A nanobody against RraB, substitution by substitution

The starting design was a 112-residue nanobody that sat against a mostly helical face of RraB, the ribonuclease E inhibitor from the Rhizobium/Agrobacterium group, using both its CDR loops and its framework. Every structure described here was a computed model of target and binder, and every binding outcome a prediction drawn from it, not a measurement.

Target sequence, possibly one domain of the protein: MDDTFPDDEHGDVLRQMKEQGDDLSAPRDVDFSVVFPDEASAQSFIEIMKTHFDKIRYSKIETLEQPTWDVTATRFMIPSYREITQMEQLLGNAAAEFGGENDGWGCFSVIK

Starting nanobody: EVQLVESGGGLVQAGGSLRLSCVASGITLSDNLLAWYRQPPGNERDWVATIVLGLTLYADSVKGRFTVSRDNAKNTLYLQMNSLEPEDTATYYCWDLTTNIWGQGTLVTVSS

This is the structural model for those sequences.
């Protein structure tokens, strides 16, 4: 059991990755997702953000309630708790300007 | 080789003003996504403000009191802080998200 991460959602994910043998000091592509209620809002966000990430894409997420637009921004970085949290804070606040919100993050594992 | 250097911090009485500067070398700030964060003593680093493509965003706690701006000719990011309160006491950091470079920080102490 590794207690070096805070006891929250991000800390739990990172702890699980480390327990599975992930080298958390190794940089890798990290995907950050934000969701928007309409395509125009997603496109406005992308236009502002696109040159600052290695890759940004979006897709319509079909649901029975209401479709949403998922924007995924990819950054080559070390997935430390601090850097993940700071990025989510920045992206979430920027997305909120266009009516959007964070929808999680993820990356592939890097096994030693 | 790439550096961001903050300056302008100091001791100020509540109600006072300070202007922080973040001078970049080795990179051009130009269109980059730039942010100010602050770390109060004994606490986590928190988002303060973002500037990208003329869009400025602020944390609720500083909205109306702080103004972020940049001078591309001087390759400098600014934070104008007015109506300072004791809870604004923190080390202030600039962050260039585009290049993932942080400054070393400048201490602001607001006395009551």

Residues are numbered sequentially along each chain, without an antibody numbering scheme. In the starting model, the binder's L33, W95 and L97 gathered around the target's L90, with M49, F53 and M87 filling out a hydrophobic patch. Beside it, the target's H52 formed hydrogen bonds with the binder's T98 and the backbone of D31. CDR2 lay across the target's I48, A94, E97 and F98, while the framework residues Y37, W47 and W102 met the target's Q86, Q89 and N93. Each mutant was built on the incumbent, the best design up to that point, and compared with it.

The first mutant, L33F+T98V, was predicted to weaken binding sharply. L33 in CDR1 had nestled against the target's M49, H52 and L90, and T98 in CDR3 had hydrogen-bonded to that same histidine. Phenylalanine adds bulk, and valine keeps threonine's shape while losing its hydroxyl. The mutant could not be placed reliably on the target, and either change might have been responsible.

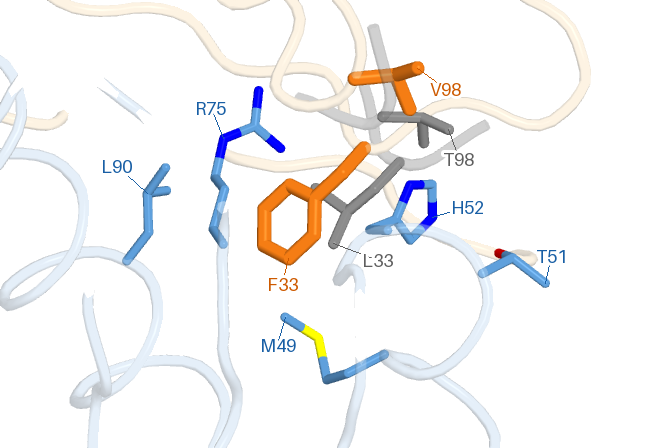
L33F+T98V near the target's M49, H52 and L90, with old side chains in gray, new ones in orange and target residues in blue. Each close-up shows one of several predicted models, with close polar atoms joined by dashes; the text goes by what most predictions agree on, which may be fewer bonds.

L33Y also came out far behind in the prediction. The leucine's contacts with the target's M49, H52 and L90 gave way to an uncertain pose. A rigid ring tipped with a polar hydroxyl may have been a poor fit for a largely greasy space that leucine already filled.

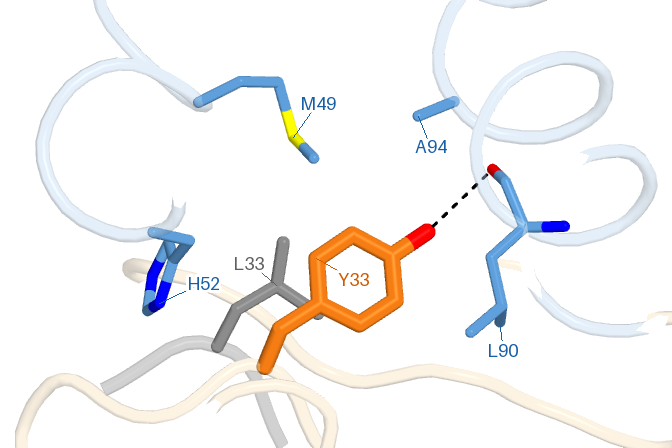
L33Y with the target's M49, H52, L90 and A94.

With L97P, in CDR3, predicted binding fell steeply. The leucine had touched the target's F53, R75, M87 and L90, and its backbone had hydrogen-bonded to R75. Proline offers less reach, restricts the backbone and has no amide hydrogen to donate, any of which could explain why no convincing complex emerged.

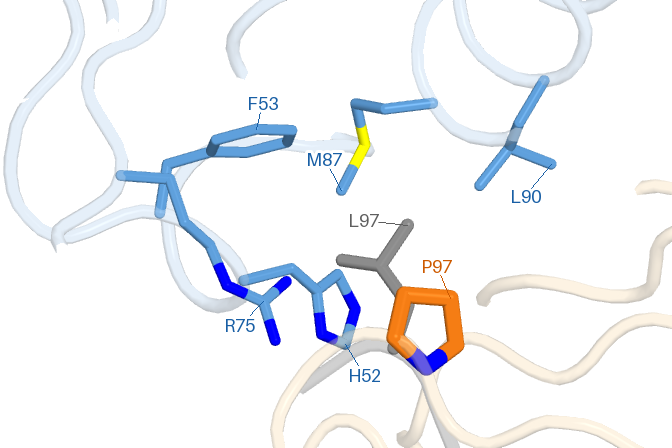
L97P among the target's H52, F53, R75, M87 and L90.

L33F on its own came out behind in the prediction, though by less than when paired with T98V. Again the model found no dependable placement. Both aromatic replacements had now fared worse than leucine, suggesting limited room among the target's M49, H52 and L90. The larger drop for the pair hinted that T98V carried a cost of its own.

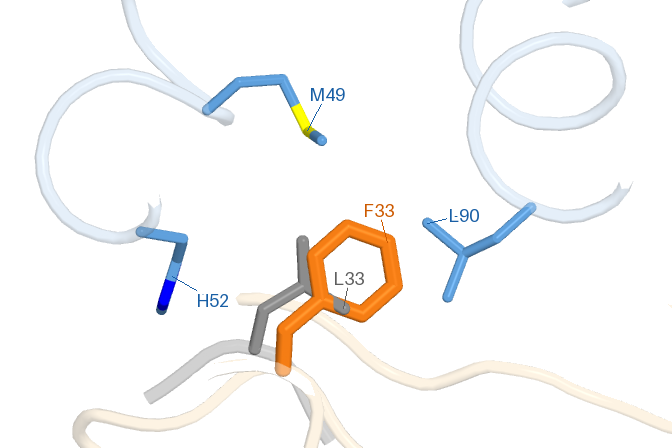
L33F beside the target's M49, H52 and L90.

L57S, in CDR2, was predicted to weaken binding greatly. Leucine had rested against the target's A94 and E97, and with serine the binding orientation became uncertain. An alanine methyl and the carbon stem of a glutamate both offer nonpolar surface, which a short, polar serine would probably cover poorly.

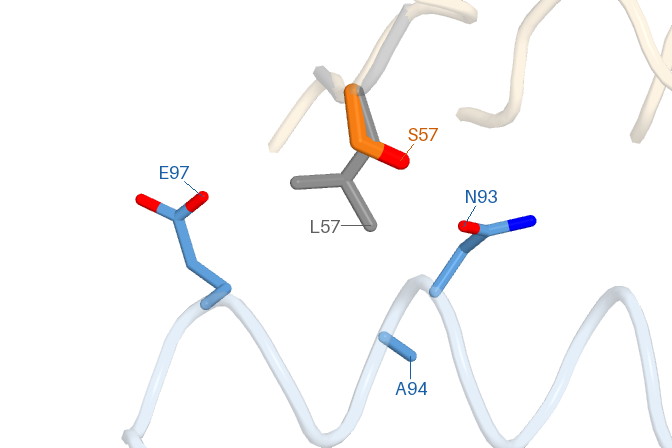
L57S laid onto the earlier design's pose, with the target's N93, A94 and E97.

D31G left predicted binding about where it was, and the starting design remained the incumbent. This CDR1 aspartate had bonded to the target's H52 through its backbone, whereas glycine only grazed the histidine. Neither that bond nor the acidic side chain appeared to matter much.

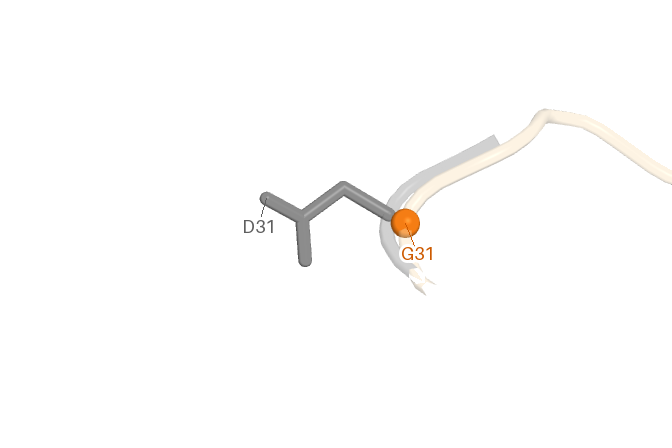
D31G, with no target residue close enough to be drawn.

D31T+L55P landed far behind in the prediction, without a trustworthy pose. Besides changing the residue that bonded to the target's H52, it removed a CDR2 leucine that had leaned on the target's F98. Lost hydrophobic contact or a loop distorted by proline were plausible causes, but threonine at 31 was never tested alone and could not be cleared.

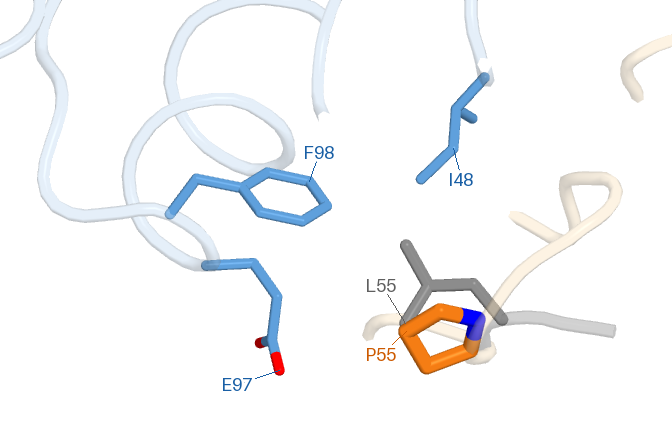
L55P laid onto the earlier design's pose, with the target's I48, E97 and F98.

For D31N+N100Y, the prediction was much weaker binding. N100 in CDR3 had only skimmed the target's R75 and E83, and D31 had made its backbone bond to the target's H52. The mutant had no reliable pose to inspect. A large tyrosine might have crowded that charged edge, although its effect could not be separated from that of the new asparagine.

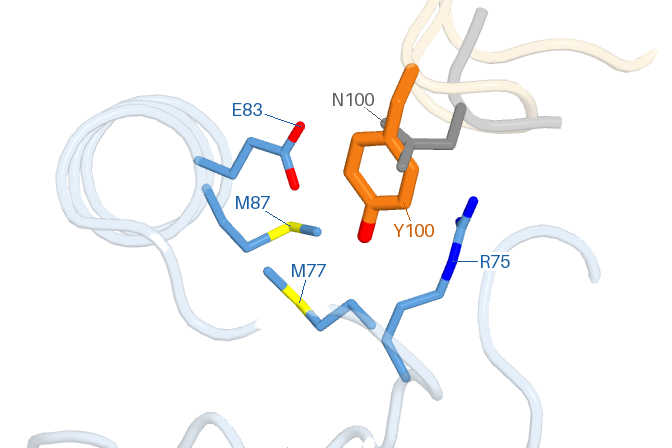
N100Y with the target's R75, M77, E83 and M87.

N32G, in CDR1, was predicted to weaken binding. The asparagine had made only glancing contact with the target's H52, so lost contacts hardly explained why the pose became uncertain. Perhaps asparagine helped shape the loop carrying the binder's L33, and flexible glycine did not.

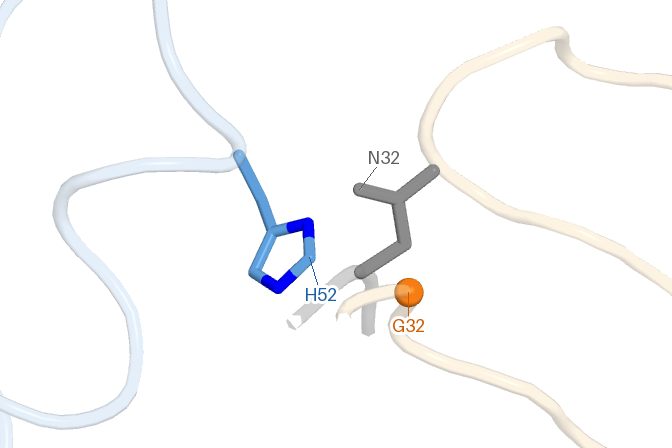
N32G next to the target's H52.

L53D came out ahead in the prediction and became the incumbent. The CDR2 leucine had lain against the target's I48, which aspartate scarcely reached, and elsewhere the binder's D46 gained a hydrogen bond to the target's Q89. Giving up a hydrophobic contact is not an obvious route to improvement. The position may have been exposed enough to suit a charged residue, or the nanobody may have settled slightly differently.

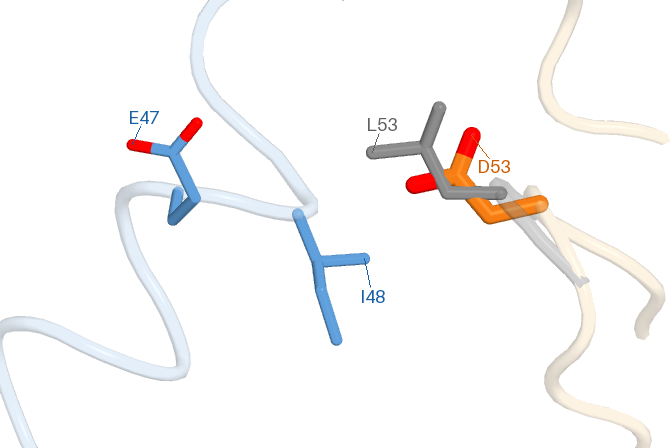
L53D with the target's E47 and I48.

N32T, added to this new incumbent, weakened predicted binding by a wide margin. Threonine brushed the target's H52 just as asparagine had, but the wider interface shifted. The binder's T50 and L97 gained contact with the target's L90 and H52 respectively, and its N100 bonded to the target's E83. Meanwhile, the binder's D46 and W47 lost their hydrogen bonds to the target's Q89, and its T98 lost the one to H52. Together with the glycine result, this suggested a structural role for N32.

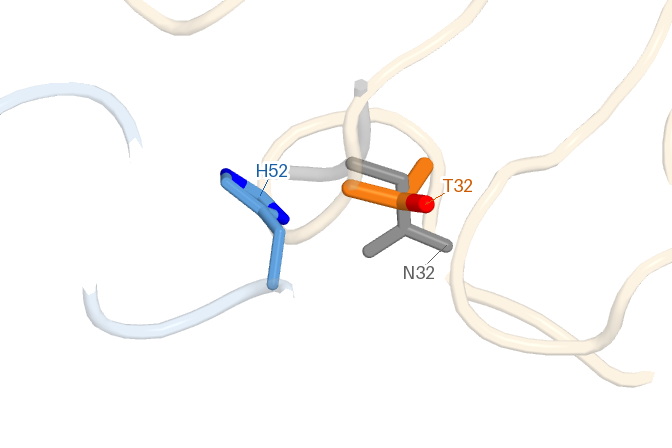
N32T next to the target's H52.

T98D was predicted to strengthen binding and was carried forward alongside L53D. Aspartate kept the hydrogen bond to the target's H52 and also pressed against it, as did the binder's neighboring L97. A carboxylate is a good partner for histidine, especially if the ring carries some positive charge, which may explain the gain. The bond from the binder's D46 to the target's Q89 disappeared, so it was evidently not essential.

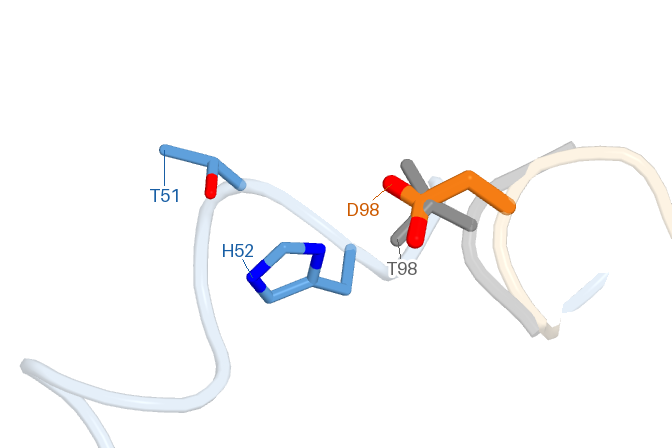
T98D with the target's T51 and H52.

L57S+D98T fell far behind in the prediction, and its placement on the target was unresolved. It removed the leucine covering the target's A94 and E97 and undid the aspartate's closer fit against H52. Earlier comparisons had favored leucine over serine at 57 and aspartate over threonine at 98, so both probably contributed.

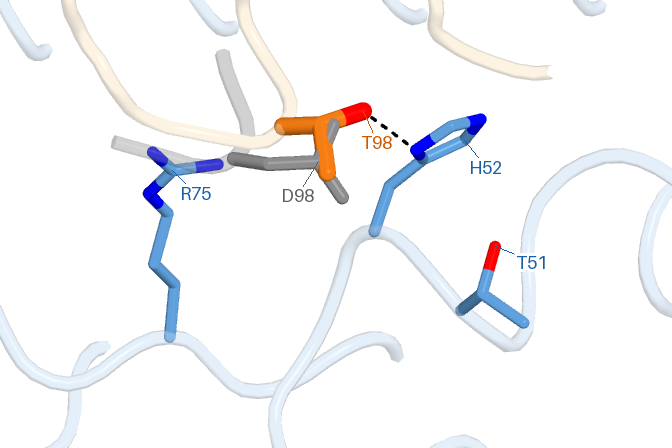
D98T with the target's T51, H52 and R75.

L57A+L97F was predicted to weaken binding. Alanine still touched the target's E97 but lost A94. Phenylalanine kept the leucine's contacts, including the backbone bond to the target's R75, and reached F53 as well, while the binder's W95 lost contact with the target's M87. The ring may have disturbed its neighbor, or alanine may have been too small; the pair could not distinguish these.

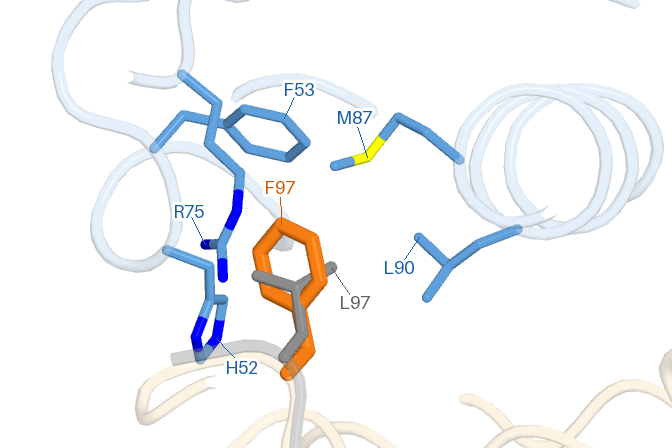
L97F among the target's H52, F53, R75, M87 and L90.

D31G+L57I came out ahead in the prediction and took over as the incumbent. Glycine grazed the target's H52, as aspartate had by this stage, and isoleucine met the same A94 and E97 as leucine, so the contacts did not explain the gain. D31G had been neutral in the starting design, which hinted at a better fit for isoleucine, but L57I was never tested alone.

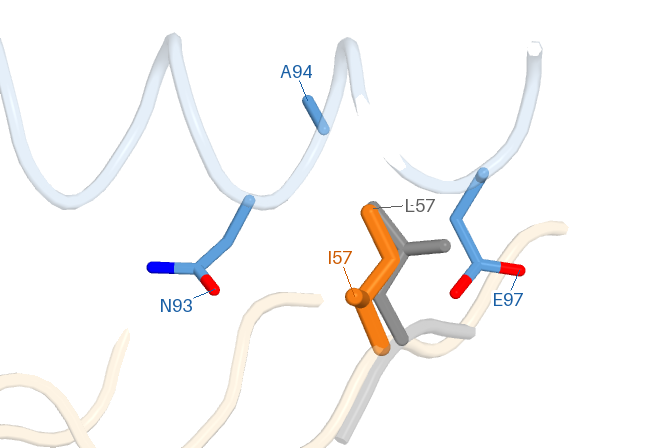
L57I with the target's N93, A94 and E97.

I57Y brought a large predicted loss of binding. Tyrosine kept contact with the target's E97 but lost A94, and the binder's L55 newly touched the target's I48. The ring was probably too large to sit where isoleucine had. Along with the serine and alanine mutants, this pointed to a need for a medium-sized aliphatic side chain.

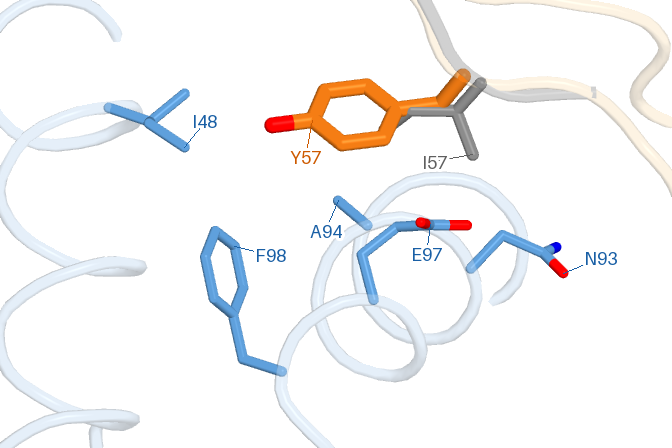
I57Y with the target's I48, N93, A94, E97 and F98.

The best design overall was therefore D31G+L53D+L57I+T98D. It came out far ahead of the start in the prediction, although its modeled interface was only moderately confident.

Final nanobody: EVQLVESGGGLVQAGGSLRLSCVASGITLSGNLLAWYRQPPGNERDWVATIVDGLTIYADSVKGRFTVSRDNAKNTLYLQMNSLEPEDTATYYCWDLDTNIWGQGTLVTVSS

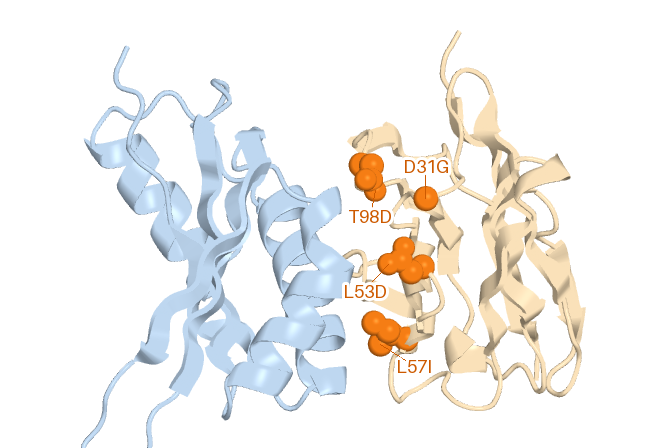
The final complex, with the target in pale blue, the binder in pale orange and side chains that differ from the start as orange spheres.

The predictions favored a binder that covered the target's hydrophobic patch of M49, F53, M87 and L90 with leucines at 33 and 97, flanking W95. They favored aspartate at binder position 98 as a partner for the target's H52, and isoleucine or leucine at 57 over the target's A94 and E97. The binder's L55 stayed against the target's F98, and its Y37, W47 and W102 held the target's Q86, Q89 and N93, though none of these was varied alone.

Away from that core, the models preferred aspartate to leucine at binder position 53, accepted glycine at 31, and favored keeping asparagine at 32 despite its slight contact. The choices to avoid, on these predictions, were aromatic rings at 33, serine or tyrosine at 57, and proline at 97. Valine at 98, proline at 55, alanine at 57, phenylalanine at 97 and tyrosine at 100 were suspect too, but appeared only in double mutants.